The starting design is an antibody Fv that sits against a bacterial glutaredoxin, covering a largely helical surface and the neighboring strands.

Target sequence: MTPKIEVYTTKTCPYCVRAKALLKSRSIAFQEITIDPNDDLQWDALERRSGMQTVPQIFVDGKILGGYTDLADLDARDRLESLKAG

Starting design: VH: QVQLVESGGGVVRPGRSLRLSCAASGFTLNNFYMNWVRQAPGKGLEWVAYILPNVDLKYYRDSVKGRFTISRDDSKNTLYLQMNSLRTEDTAVYYCAREPTLSYLDEDSEYALSVWGLGTTVTVSS VL: DIVMTQSPLSLSVTPGEPASISCRSSQSLVRSDDKSLLDWYLQKPGHSPQLLIYLASNRASGVPDRFSGSGSGTEYTLKISRVEAEDVGVYYCMQNLKTPLTFGQGTKLEIK

A model of the two together, with the target as the first chain:
Amino acid sequence: MTPKIEVYTTKTCPYCVRAKALLKSRSIAFQEITIDPNDDLQWDALERRSGMQTVPQIFVDGKILGGYTDLADLDARDRLESLKAG
Amino acid sequence: QVQLVESGGGVVRPGRSLRLSCAASGFTLNNFYMNWVRQAPGKGLEWVAYILPNVDLKYYRDSVKGRFTISRDDSKNTLYLQMNSLRTEDTAVYYCAREPTLSYLDEDSEYALSVWGLGTTVTVSS
Amino acid sequence: DIVMTQSPLSLSVTPGEPASISCRSSQSLVRSDDKSLLDWYLQKPGHSPQLLIYLASNRASGVPDRFSGSGSGTEYTLKISRVEAEDVGVYYCMQNLKTPLTFGQGTKLEIK
């Protein structure tokens, strides 16, 4: 089964751009969820879920993988292969 | 005090199963890459498997793929290695080892297998 | 798989003399940020492995400054400036750039 990948972003977010580009370059399908940077309720809910206060936030099957640096570390070590669509 | 303690090793015949446990204390196991590394008698170190922090993504060396399953139980802060269809070449001391991620990398973080357990011995013989 | 080759496989050193261990990889271990994902471990007799050097040249916590790591690309070296009796054991290099993670064969260091 291909895991479900969700990427939480904001509209003005350079690391979010890099994270999406990285996932696309590895043919990893994902759903982008854009949040309003001024909506404290959305931020609080996201932080309770992930423990993170920044974007991007990348989830695998509903569990937090991390942000851009976590994704880049996994990619650099060839550890993203199980995320790829078949 | 950061510590890893393996258990569950033993002597079994080929084709049987064992489950190894690696109990973690002093840190939250789920925040780290967790690895199993083994060492056959008189031989070098051989990586077996790892599991990613937070998510259920795993990788195995080819010789154990389909027979071994790495997993963790966050409520018990414990890593497992389920070893099925054991072969004589699986005879080894099995270590668990902690590996930090970039998210936890700081001046004190060692970007390597920086914490090792004491090892547990698995002997597969007919 | 990245093959890691150590030399020598055995080393006998007079206390106070230097020692050098080589590790060669079958492909570059340099990541896009120019870090080399090459570690060195020491396994003392009867003990678990312990980290000595990570990212080719960084000493782990508590490791004496007589240990140093160097190298890039496919060639790496662990040096001990003055060997002491407590340095006895088997030294392993390991690459952590590509899955599967792979170790060198080990270098046994003994005191003359």

All structures and binding outcomes here are computational predictions; none is measured. Residues are numbered sequentially along each chain, not by an antibody scheme.

Heavy-chain L52, V55 and L57 cover a mostly hydrophobic patch of target V60, K63, L65, L74 and L83. Target R77 and R79 form salt bridges with heavy-chain E99 and hydrogen bonds with light-chain N96, with heavy-chain tyrosines packed alongside. Target D70 meets heavy-chain S103, while target D73 meets heavy-chain Y111 and light-chain R31.

## Round 1

For the binder carrying heavy-chain Y33W + S103T, predicted association is strongly disfavored relative to the starting design. Originally, Y33 rests on target L74 and R79, and S103 hydrogen-bonds to target D70. The variant cannot be placed reliably, so its contacts are unknown. The larger indole may crowd the site, but the edits are not tested separately.

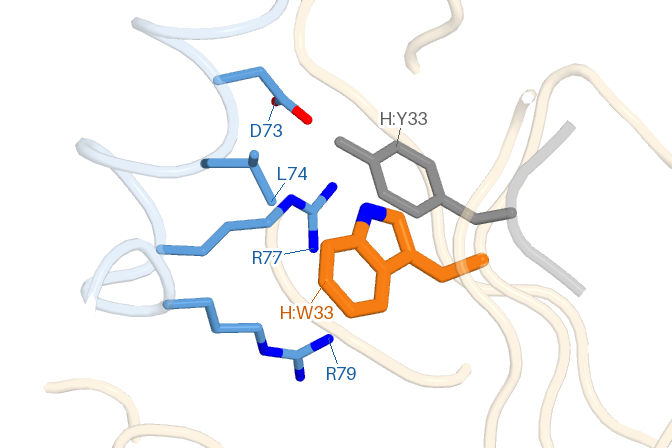
Heavy-chain Y33W, with the old side chain in gray, the new one in orange, and target D73, L74, R77 and R79 in blue. Only one of the repeated predictions is pictured each time, with dashes for its possible hydrogen bonds; the text follows the consensus of the predictions, so the two can differ.

## Round 2

The computed outcome of heavy-chain T101I + light-chain T99R is a large loss of binding. T101 only grazes target D70, as T99 does target R77, D78 and R79. No dependable pose emerges for the variant. Repulsion between the new arginine and the two target arginines is a plausible cause.

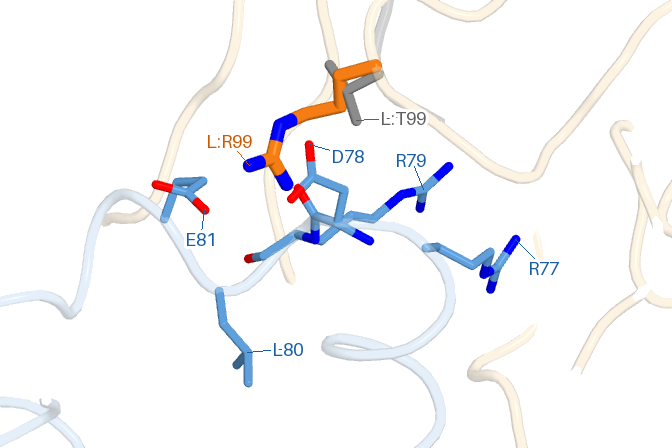
Light-chain T99R, laid onto the earlier pose, with target R77, D78, R79, L80 and E81.

## Round 3

Binding is modelled for heavy-chain V55Y + Y111D, which hurts it severely. V55 nestles against target V60, K63 and L65, while Y111 hydrogen-bonds to target D73 and R77. The variant's placement is uncertain, but tyrosine may be too bulky for the valine's niche, and aspartate too short to replace the ring.

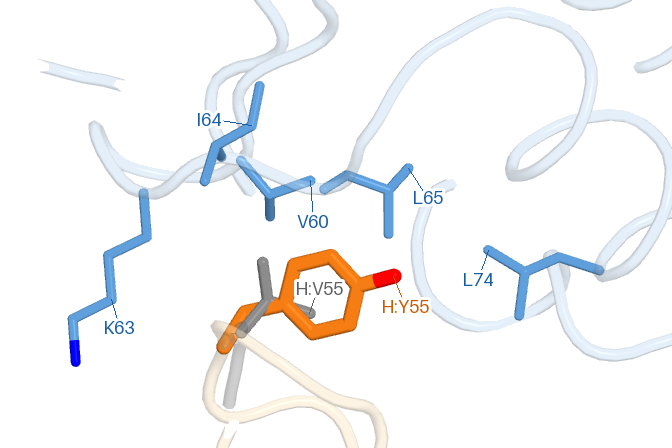
Heavy-chain V55Y, laid onto the earlier pose, with target V60, K63, I64, L65 and L74.

## Round 4

Versus the starting design, heavy-chain S103K + Y111E is predicted to bind about equally well, and it is not kept. K103 gives up the serine's hydrogen bonds to target D70. E111 still lies against target R77 but lacks the tyrosine's hydrogen bonds, and heavy-chain N54 releases target I64. These bonds may be dispensable, or the new charges, each near an opposite one, may compensate.

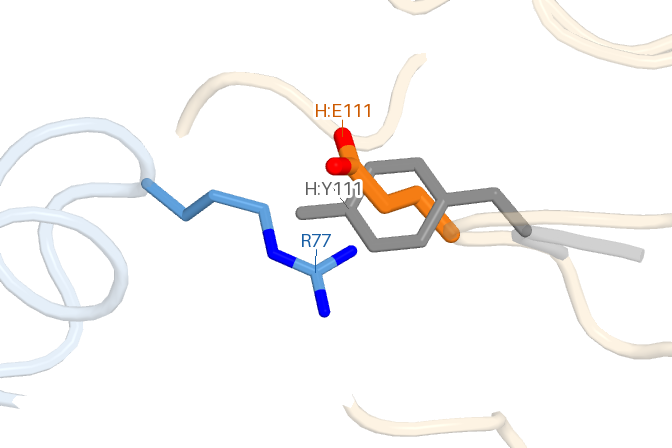
Heavy-chain Y111E beside target R77, with the old binder laid onto the new pose.

## Round 5

Heavy-chain T101M + light-chain R31Y makes the binder bind better in the prediction, and both edits are carried forward. R31 forms a salt bridge with target D73 but sits near the like charge of target R77. Y31 hydrogen-bonds to D73 and lies against target D73, A76 and R77, which suggests that it relieves repulsion while keeping a polar link. Light-chain N96 and K98 and heavy-chain Y33 also gain hydrogen bonds. M101, like the threonine, only brushes target D70, although it may contribute.

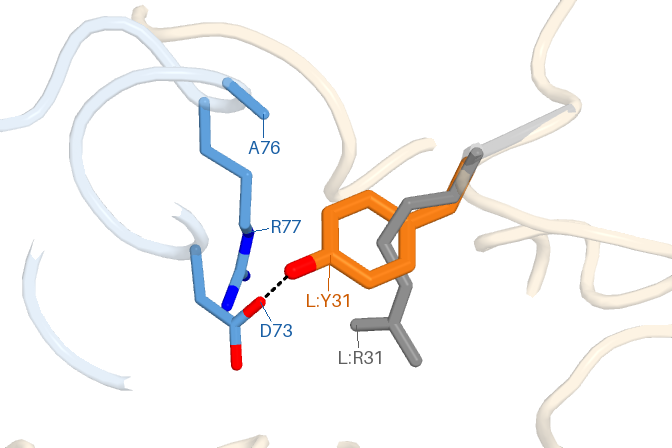
Light-chain R31Y with target D73, A76 and R77, the old binder laid onto the new pose.

## Round 6

For heavy-chain Y104R + light-chain T99D, binding is expected to be stronger than that of the best design so far, and both edits are kept. Two marginal contacts give way to salt bridges: R104 pairs with target D70, and D99 with target R79. Each matches a target charge with its opposite, so either or both could supply the gain.

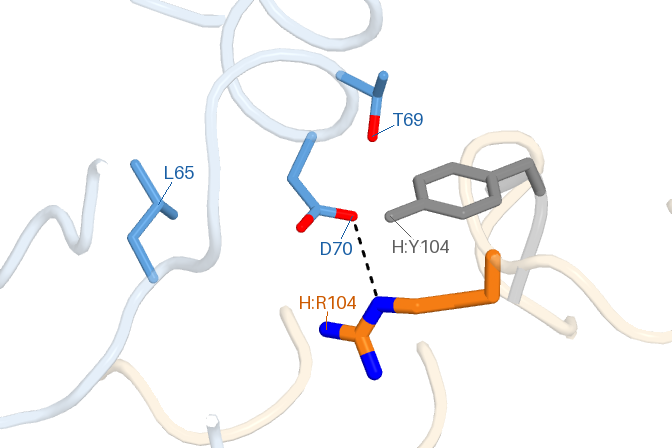
Heavy-chain Y104R with target L65, T69 and D70.

## Round 7

With heavy-chain L52V + light-chain D99L, modelled association is heavily disfavored relative to the best design so far. L52 presses on target L74, which the shorter valine scarcely reaches. L99 touches target R79 but cannot pair with its charge, and heavy-chain Y33 loses its hydrogen bond to that arginine. Both looser packing and lost polar contacts may contribute.

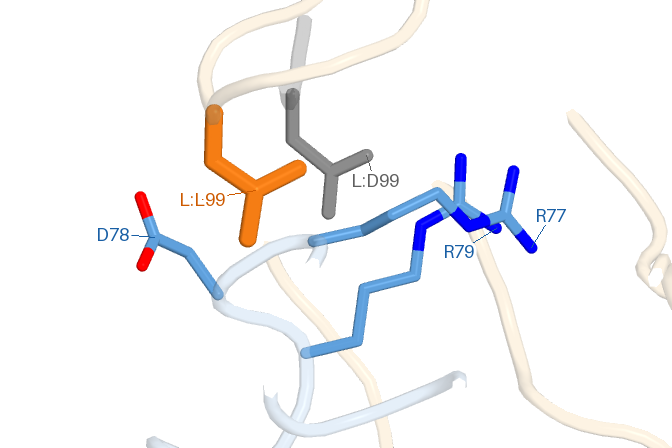
Light-chain D99L with target R77, D78 and R79.

## Round 8

The predicted outcome of heavy-chain N30S + A112G is a gain in binding, making this the best design so far. Neither position holds a steady target contact before or after, and light-chain N96 loses a hydrogen bond to target R77. The contacts do not explain the gain; an effect on loop shape is possible.

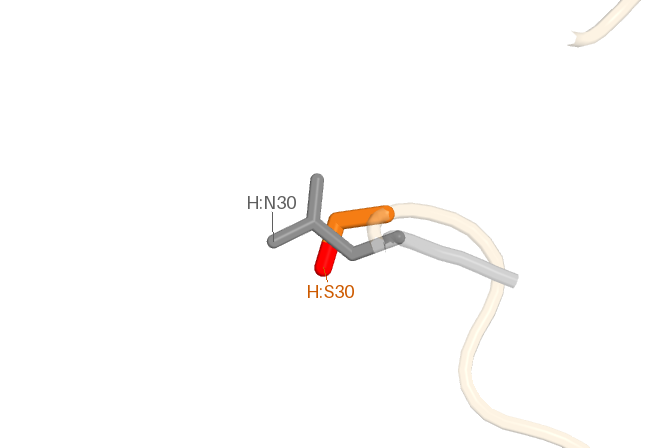
Heavy-chain N30S, with no target residue close enough to be drawn.

## Round 9

Binding is computed for heavy-chain Y50H + light-chain Y31R, which hurts it. Y50 both hydrogen-bonds to target R79 and leans on it, whereas the smaller histidine hardly makes contact. Restoring R31 recovers the salt bridge with target D73, but again sets a positive charge beside target R77 in place of ring packing. Each edit plausibly loosens the hold on one target arginine.

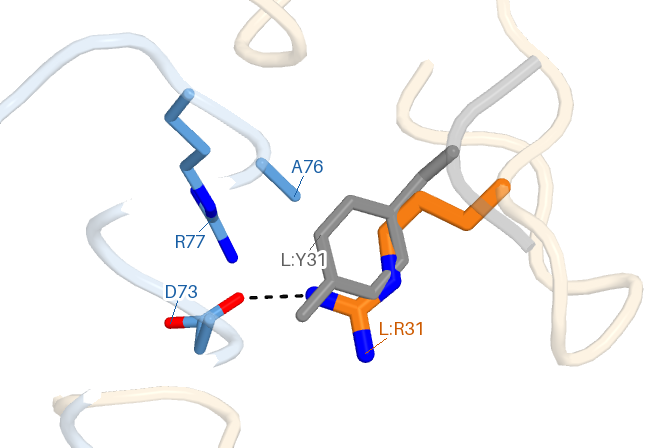
Light-chain Y31R with target D73, A76 and R77.

## Round 10

Versus the best design so far, heavy-chain N54T + S103I is predicted to bind far worse. T54 preserves the hydrogen bond to the backbone of target I64. I103 still contacts target D70 and D73 but cannot hydrogen-bond through its side chain, and heavy-chain M101 loses the packing it now has against target D70 and L74. Since round 4 tolerates losing the serine's bonds, a branched hydrophobe beside two carboxylates may be the greater problem.

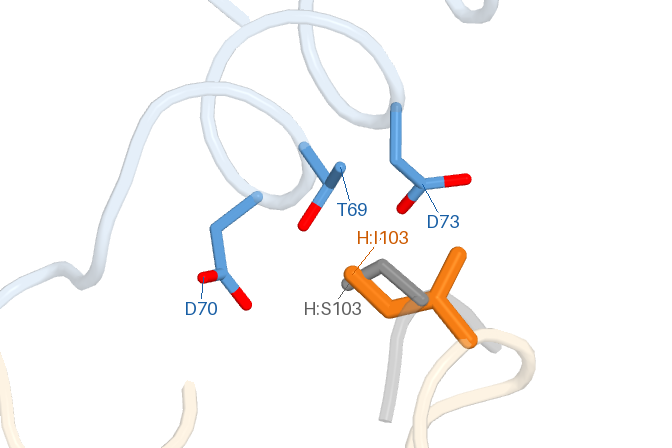
Heavy-chain S103I with target T69, D70 and D73.

## Round 11

Heavy-chain Y50E + light-chain D99N makes the binder bind much worse in the model. E50 gains a salt bridge with target R79 while the neutral N99 loses one. The packing of Y50 and the hydrogen bond from heavy-chain Y33 to that arginine also disappear. An added charge pair apparently cannot replace the arginine's combined aromatic and polar surroundings.

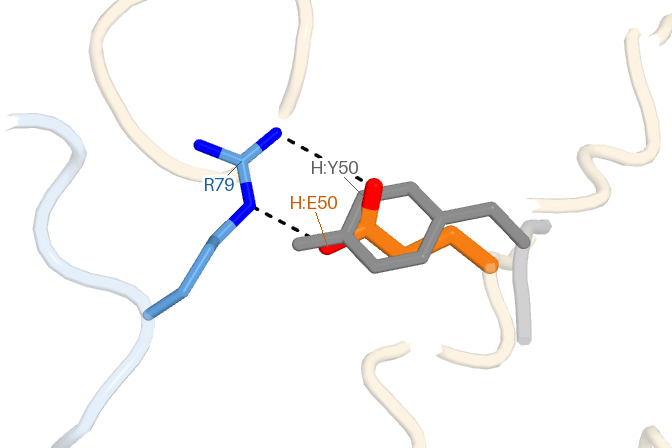
Heavy-chain Y50E with target R79.

## Round 12

For light-chain L37F + D99T, expected binding is far weaker than that of the best design so far. F37 lies against target R77, as the leucine does, while T99 drops the salt bridge and only skims target R79. The lost bridge is the clearest change, but the larger ring could also fit poorly; the contacts do not settle the cause.

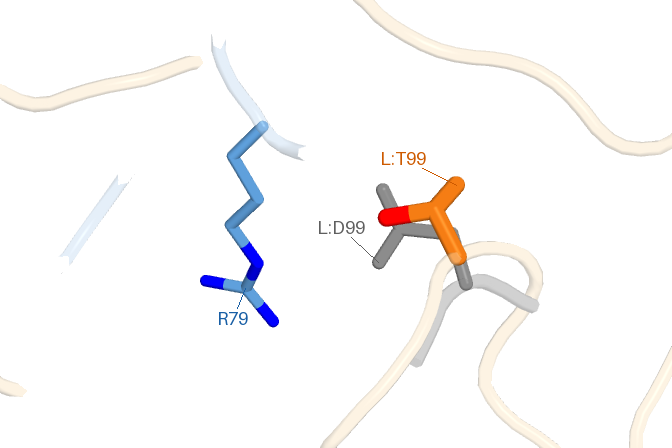
Light-chain D99T with target R79.

## Round 13

For the binder carrying heavy-chain Y33W + L102S, computed association is strongly disfavored relative to the best design so far. Y33 hydrogen-bonds to target R79, whereas L102 has only glancing contact with target D73 and R77. The variant has no reliable pose. As in round 1, suspicion falls on tryptophan, which adds bulk and lacks the hydroxyl.

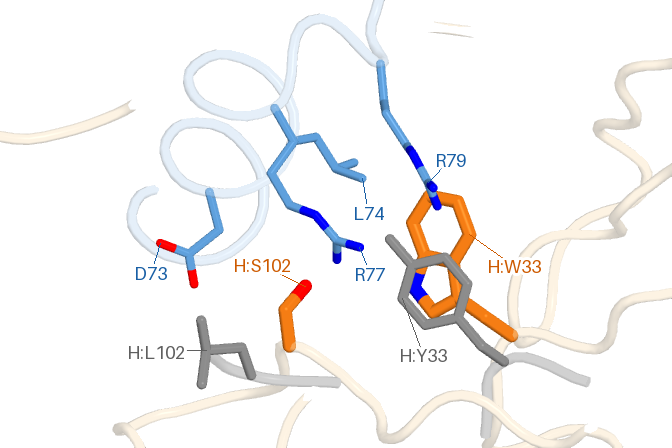
Heavy-chain Y33W + L102S with target D73, L74, R77 and R79.

## Round 14

The modelled outcome of heavy-chain Y50I + L52W is a large loss of binding. W52 spreads beyond the leucine's contact with target L74 to reach target L65 and R79. However, I50 nearly loses touch with R79, and the hydrogen bonds from heavy-chain Y50 and Y33 both vanish. Wider hydrophobic contact seems not to repay those losses, and the indole may itself disturb the site.

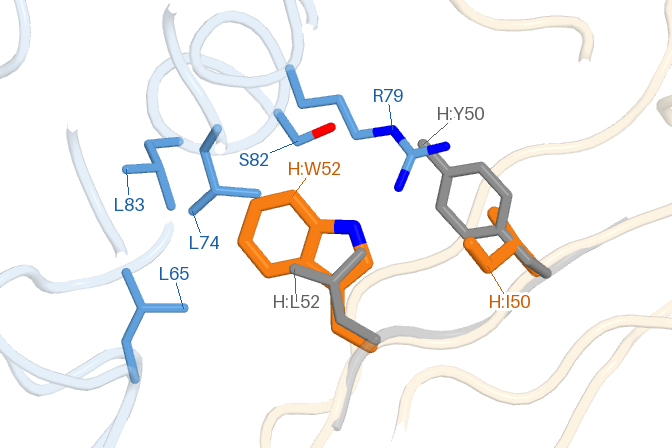
Heavy-chain Y50I + L52W with target L65, L74, R79, S82 and L83.

## Round 15

Binding is predicted for heavy-chain Y33W + L102N, which hurts it greatly. The edits remove the tyrosine that bonds to target R79 and a leucine at the fringe of target D73 and R77, and no trustworthy pose results. Three different partner edits now give the same outcome with Y33W, which implicates it without isolating it.

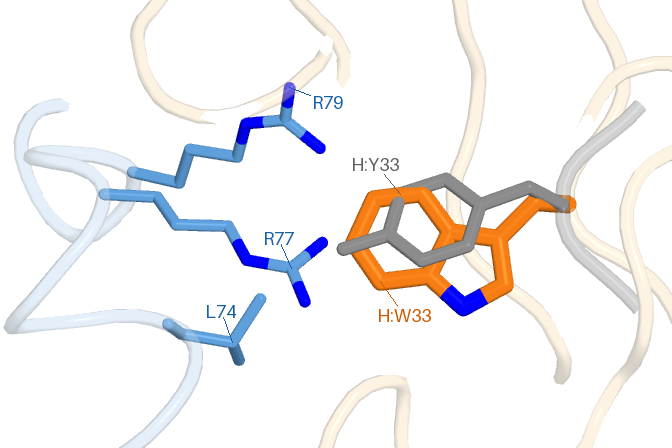
Heavy-chain Y33W with target L74, R77 and R79.

## Round 16

Versus the best design so far, heavy-chain F32Y + light-chain D99T is computed to bind about equally well, and it is not adopted. Neither F32 nor Y32 steadily contacts the target. T99 forfeits the salt bridge with target R79, while target R77 gains a salt bridge from heavy-chain E99 and a hydrogen bond from light-chain N96. The D99 bridge thus appears replaceable, which points to light-chain L37F as the likelier liability in round 12, unless F32Y compensates here.

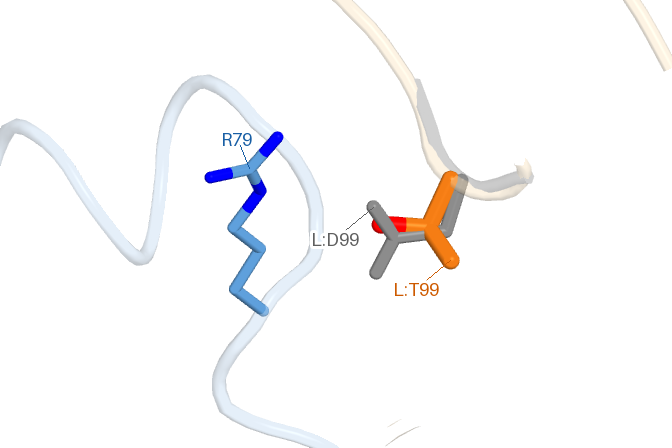
Light-chain D99T with target R79.

## Round 17

Light-chain Y31N + N96I makes the binder bind far worse in the prediction. N31 trades the tyrosine's contacts with target D73 and R77 for contacts with target A76. I96 loses the asparagine's hydrogen bonds to target R77 and R79, and heavy-chain Y33 and Y50 also stop bonding to R79. The loss probably reflects disruption of the polar network around both arginines.

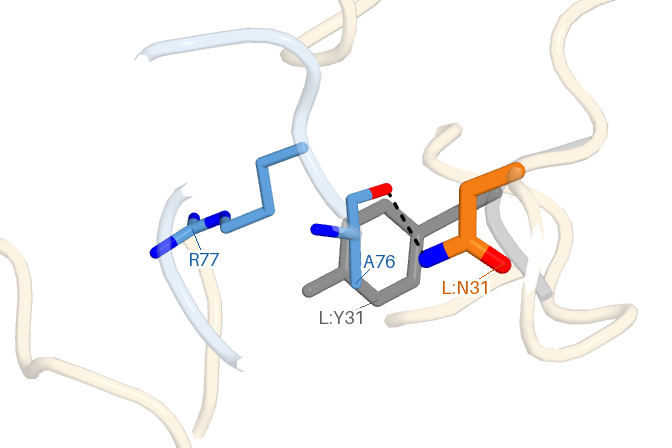
Light-chain Y31N with target A76 and R77, the old binder laid onto the new pose.

## The resulting design

The best design overall comes from round 8 and carries heavy-chain N30S + T101M + Y104R + A112G with light-chain R31Y + T99D. It is predicted to bind far better than the starting design, and its interface is modelled with confidence.

Final design: VH: QVQLVESGGGVVRPGRSLRLSCAASGFTLSNFYMNWVRQAPGKGLEWVAYILPNVDLKYYRDSVKGRFTISRDDSKNTLYLQMNSLRTEDTAVYYCAREPMLSRLDEDSEYGLSVWGLGTTVTVSS VL: DIVMTQSPLSLSVTPGEPASISCRSSQSLVYSDDKSLLDWYLQKPGHSPQLLIYLASNRASGVPDRFSGSGSGTEYTLKISRVEAEDVGVYYCMQNLKDPLTFGQGTKLEIK

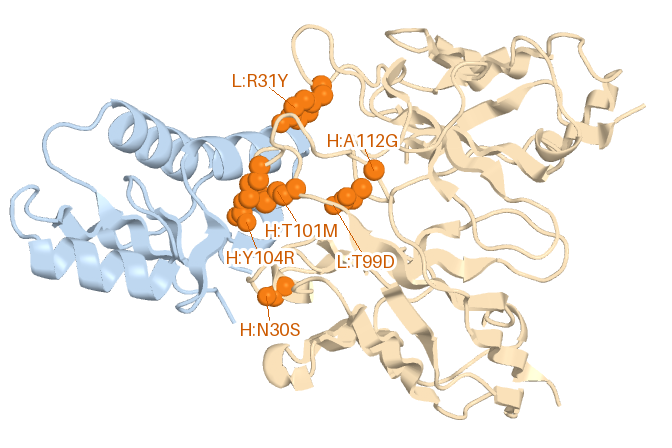
The final complex, with the target in pale blue, the binder in pale orange and side chains that differ from the start as orange spheres.

The predictions favor surrounding target R77 and R79 with tyrosines and other polar side chains. R79 takes hydrogen bonds from heavy-chain Y33 and Y50 and light-chain N96, plus a salt bridge from light-chain D99, where threonine is tolerated in one pairing. R77 is held by heavy-chain Y111 and light-chain Y31, L37, N96 and K98, the last also pairing with target D78.

On the acidic side, the favored design offers target D70 a positive charge at heavy-chain R104 and a small hydroxyl at heavy-chain S103, with heavy-chain M101 packed alongside. Target D73 is served by the neutral light-chain Y31. The hydrophobic patch suits the aliphatic heavy-chain L52, V55 and L57, beside the backbone hydrogen bond from heavy-chain N54 to target I64.

Because every edit comes paired, individual preferences remain inferences. The predictions argue against arginine at light-chain 31 or 99, bulkier aromatics at heavy-chain 33, 52 or 55 and light-chain 37, replacing heavy-chain Y50, shortening heavy-chain L52, and putting isoleucine in place of heavy-chain S103 or light-chain N96.